# Designing a minibinder against Avd

The target is the diversity-generating retroelement protein Avd from Chloroflexota.

Target sequence: MSESPIFVKTYDLIQWLLPRTLKFSREYRFALAVPIQNHAFALQRCLIEAARANEKRETAYHLRQADVELTLLRYKIRLSRDLRVLNFQGYEHAGRLIDEVGRLLGGWMKQRGVDDAKAS

Starting binder: DDEDDEEFDMSMDEMKEVAVIMKKNGIEVEYDDDRDEYQKALVKAYMIGTGVDEDELDDDELYKRYKKVLKLYLFVNRMDYFFNANQ

Predicted starting complex, target first:
């Protein structure tokens, strides 16, 4: 089954994040590692919901939720670097994976966002 | 009771809030009206929850680090709430 690029890239992001966040120093387990993992899985869920939606308004809703999750993920990755929980190389790699998903998400939202902007 | 030692201390309201957050991750702490004792209980329970051994719980430097992280934990959860409330 062929999947659209956004699902492939989201899987790549999750596949990289899970083992890396399990290596975070233990004091940041609940404050950073778990929330980062949850944002990544929530992002994936939102994208699946958007793809399965029957109505443009529902699709737009789930895409906006995906954007929120990706934004929060990006913020916590930067925070992890600033607190030296994630080294610069890990931060740069996570950033590239997040940016690729963001580019694809932005394209999907733009395709739908013209309709949503006029409907709101 | 001096200014320099307050940097990462939590108010009673903050401690009650973080206790709720900690409970969602399976870390439950009995409420205590004594601010200093409640804070100690919260920080030590959080330490145990992350895998700190009992013989490490009296390490002052580890405790201070965890207190800072517990305040961060509260902040992170407030950020999530803010973004979700604006949906």
């Amino acid at each position: 089954m062929s999947e659209s690029p956004i699902f492939v890239k989201t899987y790549d992001l999750i596949q990289w994040l899970l083992p890396r966040t399990l290596k975070f120093s233990r004091e940041y387990r609940f404050a950073l590692a778990v929330p980062i993992q949850n944002h990544a899985f929530a992002l994936q869920r939102c994208l699946i919901e958007a793809a399965r939606a029957n109505e443009k308004r529902e699709t737009a809703y789930h895409l906006r939720q995906a954007d929120v999750e990706l934004t929060l993920l990006r913020y916590k990755i930067r925070l992890s670097r600033d607190l030296r929980v994630l080294n610069f190389q890990g931060y740069e790699h996570a950033g590239r994976l997040i940016d690729e998903v963001g580019r694809l998400l932005g394209g999907w939202m733009k395709q739908r966002g013209v309709d949503d902007a006029k409907a709101s | 009771d001096d200014e320099d030692d307050e940097e990462f201390d939590m108010s009673m309201d903050e401690m009650k809030e973080v206790a709720v957050i900690m409970k969602k991750n399976g870390i439950e702490v009995e409420y205590d009206d004594d601010r200093d004792e409640y804070q100690k209980a919260l920080v030590k329970a959080y330490m145990i929850g992350t895998g700190v051994d009992e013989d490490e719980l009296d390490d002052d430097e580890l405790y201070k680090r965890y207190k800072k992280v517990l305040k961060l934990y509260l902040f992170v959860n407030r950020m999530d709430y803010f973004f979700n409330a604006n949906q």

All structures here, and all verdicts on whether a substitution helps, harms or preserves binding, are computed rather than measured.

1. The V52->Q variant is predicted to bind about as well as the starting design, which remains the running best. The binder's loop residue V52 packs against target R26, whereas glutamine only grazes it, and the salt bridge from binder E56 to R26 also disappears. Neither contact seems essential here.

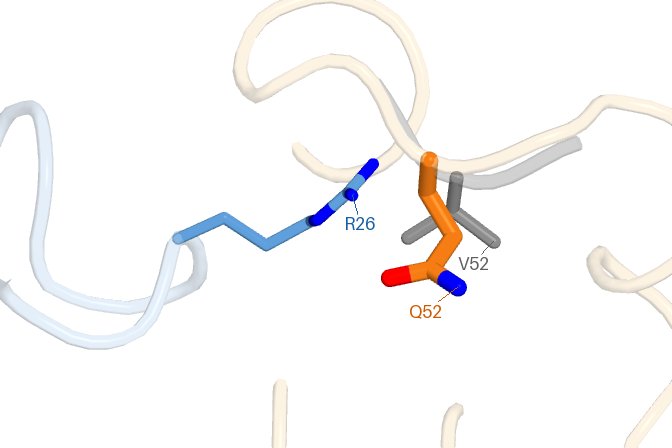
V52->Q beside target R26, with the old side chain gray, the new one orange and target residues blue, as in every close-up. Here and below, any dashes link polar atoms that lie close in one sampled model; the description keeps to bonds found in a majority of the models.

2. Following L72->V, the complex shows improved predicted binding, and this design becomes the running best. In the binder's third helix, both side chains pack against target Y28 and L83. The shorter valine may fit more comfortably, but the unchanged partners do not explain the gain.

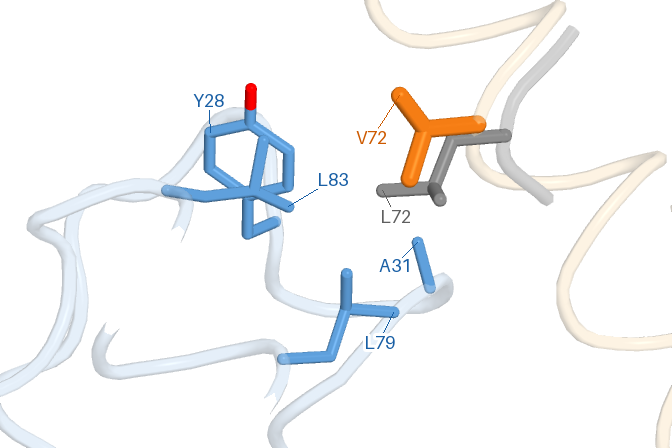
L72->V with target Y28, A31, L79 and L83.

3. Against the running best, V52->Q + F75->I + D80->Y is predicted to be far weaker, and is dropped. The variant has no reliable modelled placement on the target. Beforehand, binder V52 and F75 only brush target R26 and L79, while D80 forms a salt bridge with target K76. Losing that charge pair is a plausible cause, though this round cannot separate the substitutions.

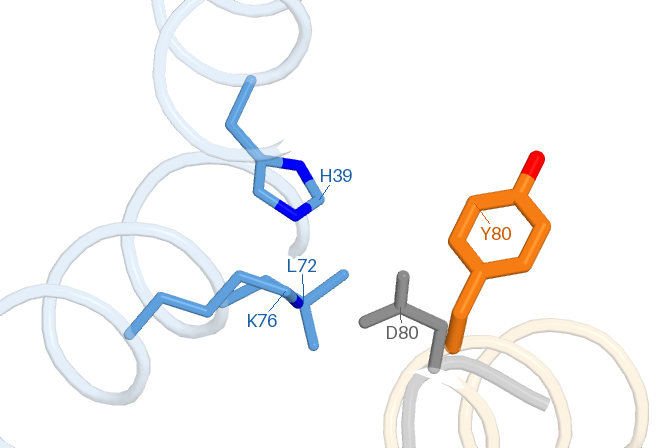
D80->Y with target H39, L72 and K76.

4. The predicted effect of T50->V on target engagement is neutral, so threonine stays. In the binder's second helix, T50 packs against target R26 and F30, and its backbone hydrogen-bonds to R29. Valine, similar in size and branching, keeps the packing without that bond, suggesting that shape matters most here.

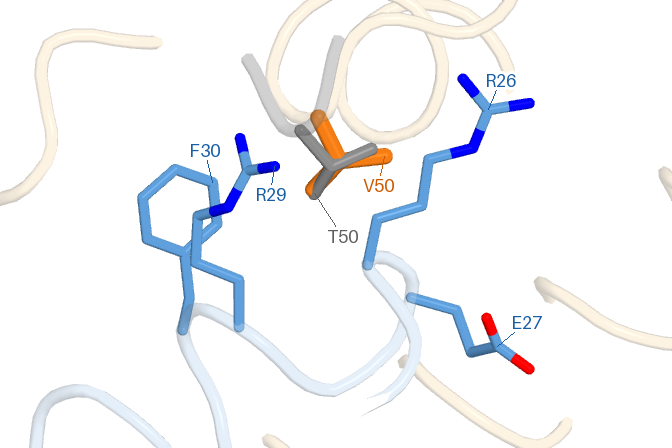
T50->V with target R26, E27, R29 and F30.

5. Computed binding after Y73->F is about the same, and the running best stands. Either ring, projecting from the binder's third helix, rests against target F30 and A31. The tyrosine hydroxyl apparently adds little on this nonpolar patch.

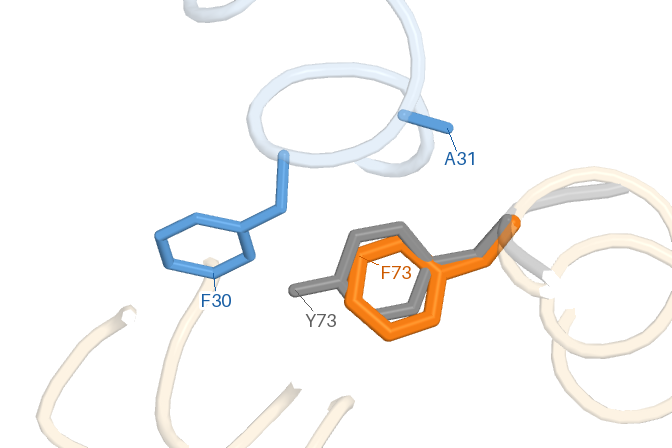
Y73->F with target F30 and A31.

6. As a variant of the running best, G49->E is expected to be about equally effective, and is not adopted. Glycine in the binder's second helix barely reaches target R29 and F30. Glutamate packs against F30, but binder N25 and I27 lose their hold on that ring, so the changes may cancel.

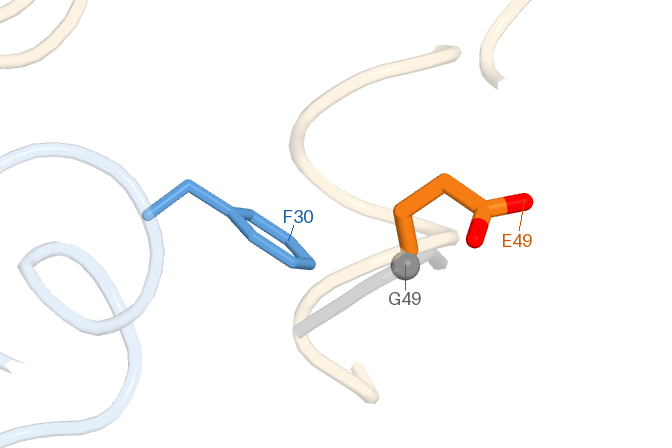
G49->E beside target F30.

7. The T50->F + G51->E + Y73->V variant is predicted to bind far less avidly than the running best, and is discarded. Binder position 50 keeps only target F30, losing its R26 packing and its bond to R29, while position 51 loses its backbone hydrogen bond to R26. V73 still meets F30 and A31. Elsewhere, binder R65 gains packing on target E27 and binder I27 leaves F30. Larger side chains may disturb the close backbone approach, but no single substitution can be blamed.

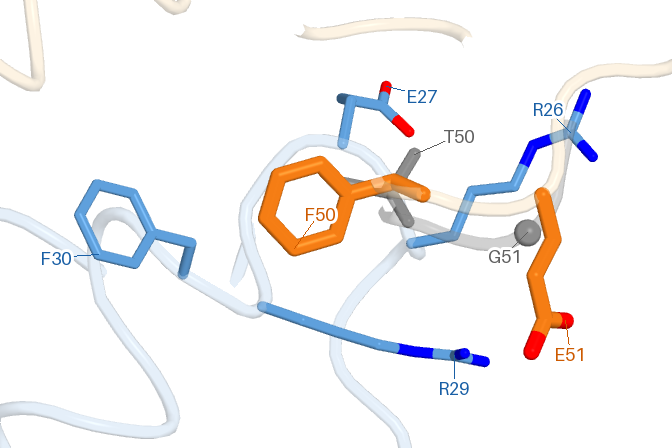
T50->F and G51->E with target R26, E27, R29 and F30.

8. Following R65->N + Y66->E + F75->I, all in the binder's third helix, predicted binding is impaired, and the running best is kept. Position 65 only skims target E27 either way, and position 75 loses its faint touch on target L79. Y66 packs against E27; glutamate instead forms a salt bridge with target R26, but sits near E27's like charge. Binder T50 gains a hydrogen bond to R26, yet the backbone bonds from T50 and G51 and the E56 salt bridge vanish. Repulsion and these losses may outweigh the new bonds.

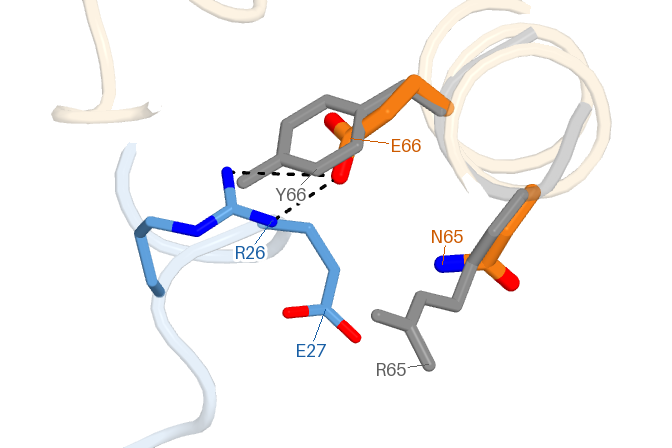
Y66->E and R65->N with target R26 and E27.

9. Against the running best, Y31->K + Y46->F + R65->Q is predicted to be stronger, and all three substitutions are carried forward. Binder loop position 31 has no lasting target contact before or after. F46, in the second helix, keeps the packing on target F30 but lacks tyrosine's hydrogen bond to the E27 backbone. Binder Q65 hydrogen-bonds to E27, which arginine was scarcely touching. That bond may help, but the credit belongs to the set.

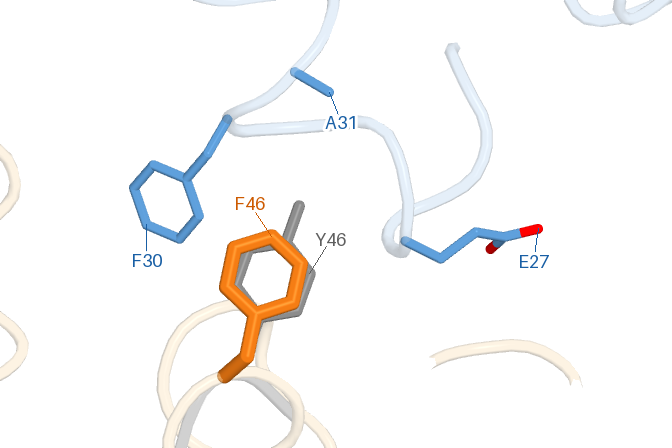
Y46->F with target E27, F30 and A31.

10. The effect of Y73->F on the updated running best is again predicted to be neutral, and tyrosine stays. Packing against target F30 and A31 persists, and binder F83 picks up target T71 without evident benefit. The hydroxyl looks dispensable in both backgrounds.

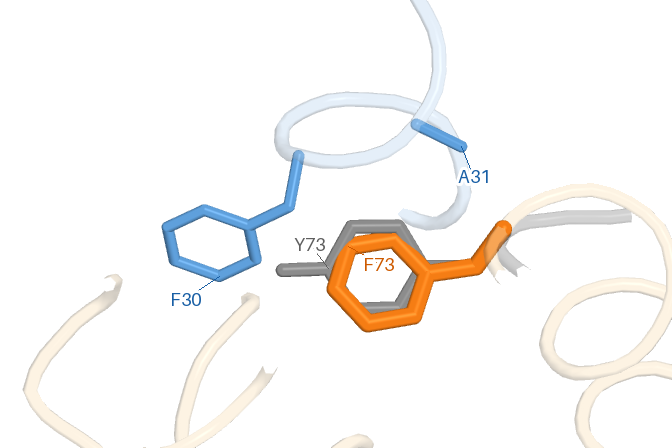
Y73->F beside target F30 and A31.

11. Predicted binding after N84->Y is stronger, giving a new running best. Near the end of the binder's third helix, asparagine hardly reaches target V68. Tyrosine packs against target V68, E69 and L72 and hydrogen-bonds to E69. A large ring with a polar tip plausibly suits this mix of nonpolar and acidic surface.

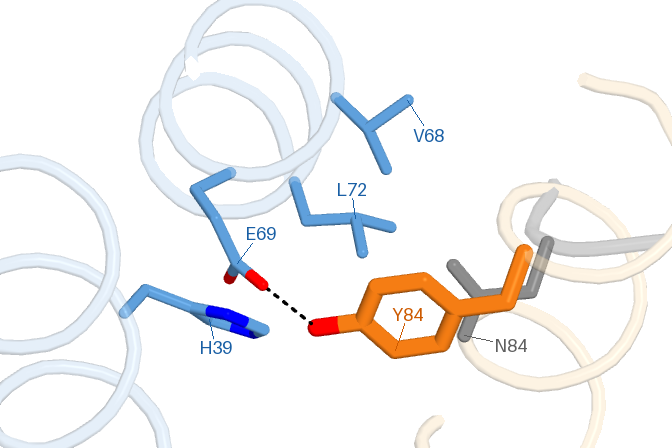
N84->Y with target H39, V68, E69 and L72.

12. As a variant of the running best, T50->N is expected to be a weaker binder, and is set aside. Asparagine keeps target F30 but loses the R26 packing and the backbone bond to R29, although binder Y66 gains a hydrogen bond to R26. Valine lost the same backbone bond without a predicted penalty, so poorer packing is the likelier cause.

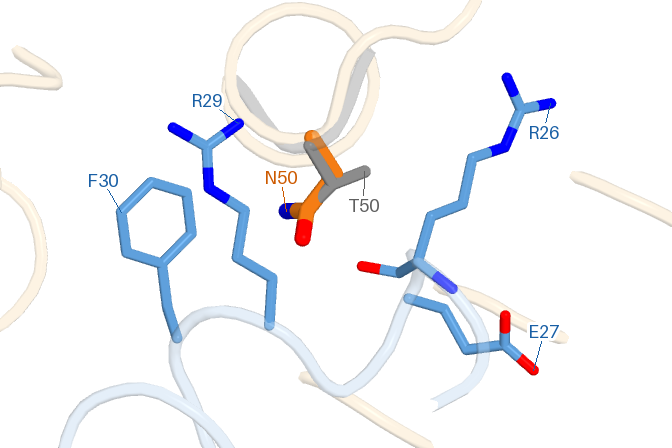
T50->N with target R26, E27, R29 and F30.

13. The D80->F variant is predicted to bind far less avidly than the running best, and is rejected. No dependable bound arrangement emerges. Phenylalanine cannot reproduce the salt bridge from binder D80 to target K76, and its bulk may also be a burden. This strengthens the suspicion that D80->Y contributed to the outcome of round 3.

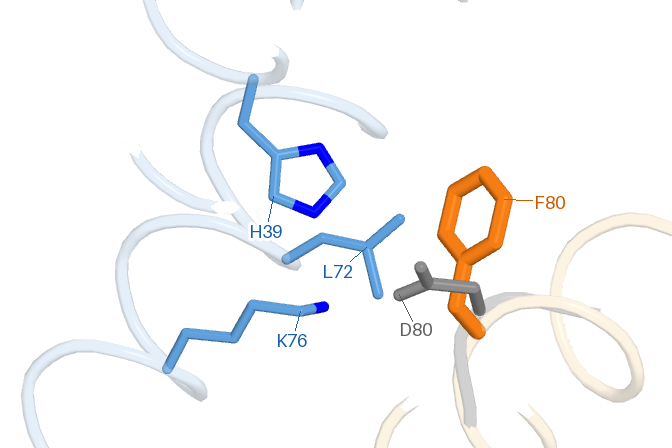
D80->F, laid onto the earlier design's pose, with target H39, L72 and K76.

14. Following T50->K, predicted binding is severely impaired, so threonine is retained. The model cannot place this variant with any certainty, so its contacts are unknown. A long, positive side chain probably suits neither the space threonine fills nor the neighbouring target arginines R26 and R29.

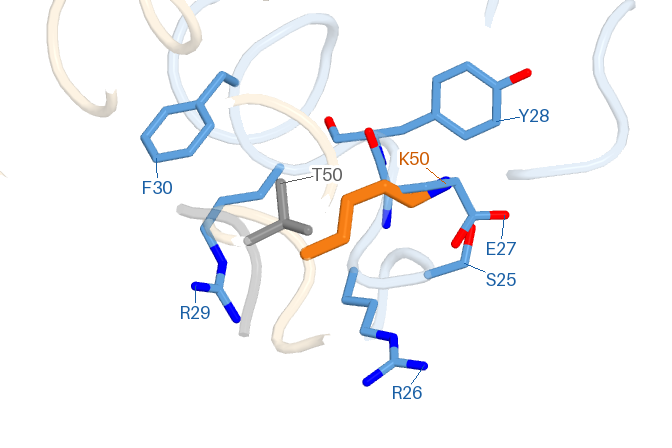
T50->K, laid onto the earlier design's pose, with target S25, R26, E27, Y28, R29 and F30.

15. Against the running best, F75->L is predicted to be weaker, and is not kept. Neither side chain touches the target consistently. Binder M79 gains packing on target L72 and Y75, but binder I27 loses target F30, and both T50's packing and G51's backbone bond with R26 disappear. F75 may act indirectly, by holding the binder in shape.

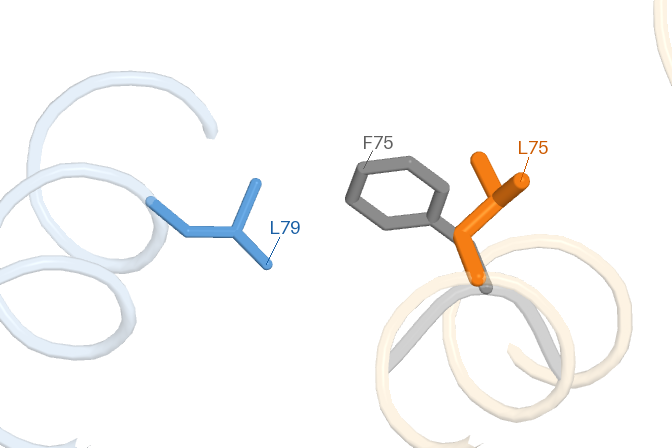
F75->L near target L79.

16. The predicted effect of L62->Q + K68->I + F83->A on target engagement is a large reduction, and the running best stands. Along the binder's third helix, Q62 hydrogen-bonds to target R26, which leucine only brushed, and position 68 loses its faint contact with target Y28 and L83. A83 still meets target L72, but offers much less surface than phenylalanine. Binder V72 also loses target L83, and Y84 stops packing on target E69. Thinner packing could explain the drop, though the substitutions are not separated.

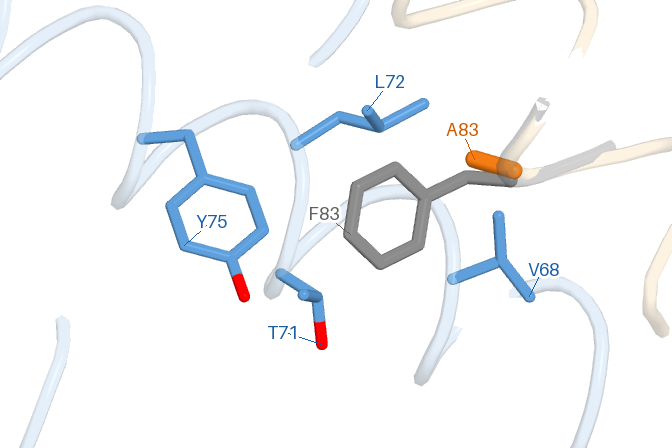
F83->A with target V68, T71, L72 and Y75.

17. Computed binding after V69->I is weaker, so valine stays. Both residues pack against target E27 and Y28 from the binder's third helix, but with isoleucine, binder V72 loses target Y28 and L83. The extra carbon may prop the helix away from the surface.

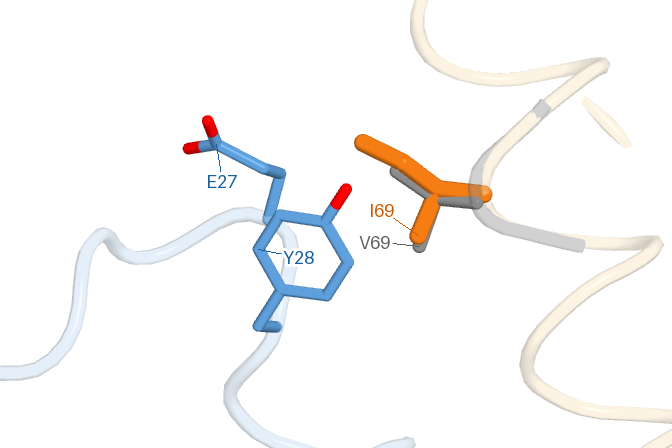
V69->I with target E27 and Y28.

The overall best design comes from round 11 and carries Y31->K + Y46->F + R65->Q + L72->V + N84->Y. It is predicted to bind far better than the start, with a confidently modelled interface.

Final binder: DDEDDEEFDMSMDEMKEVAVIMKKNGIEVEKDDDRDEYQKALVKAFMIGTGVDEDELDDDELYKQYKKVLKVYLFVNRMDYFFYANQ

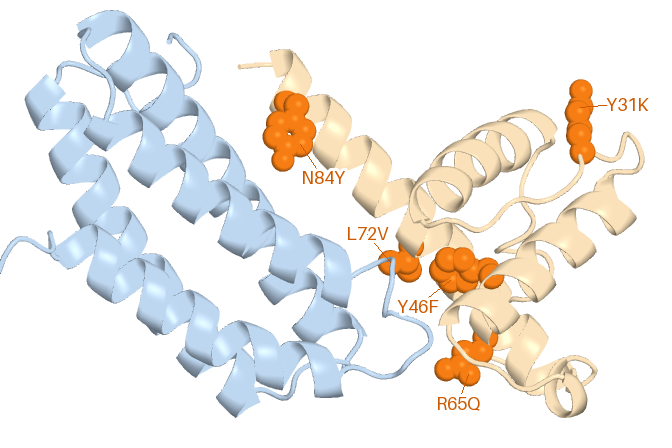
The whole final complex, with the target pale blue, the binder pale orange and side chains that differ from the start as orange spheres.

The predictions favor a binder that grips two regions of Avd. The first is the target loop from R26 to A31, where binder N25, I27, F46, T50 and Y73 surround target F30. Position 50 does best with a compact, branched residue, threonine or valine, and position 73 accepts tyrosine or phenylalanine. Binder G51 and E56 bond with target R26, while Q65 and Y66 engage target E27. Against target Y28, valine is favored over the larger residues tried at binder positions 69 and 72.

The second region is the helical surface carrying target V68, E69, L72 and K76. Here the predictions favor aspartate at binder position 80 to pair with K76, which binder V76 also packs against, and tyrosine at 84 for both packing and a hydrogen bond. Phenylalanine is worth keeping at 75 despite its lack of steady contact, and probably at 83.

The predictions argue against asparagine or lysine at binder position 50 and an aromatic ring at 80. Less certainly, since these changes came only in combinations, they also discourage bulk at 50 and 51 and an acidic side chain beside target E27.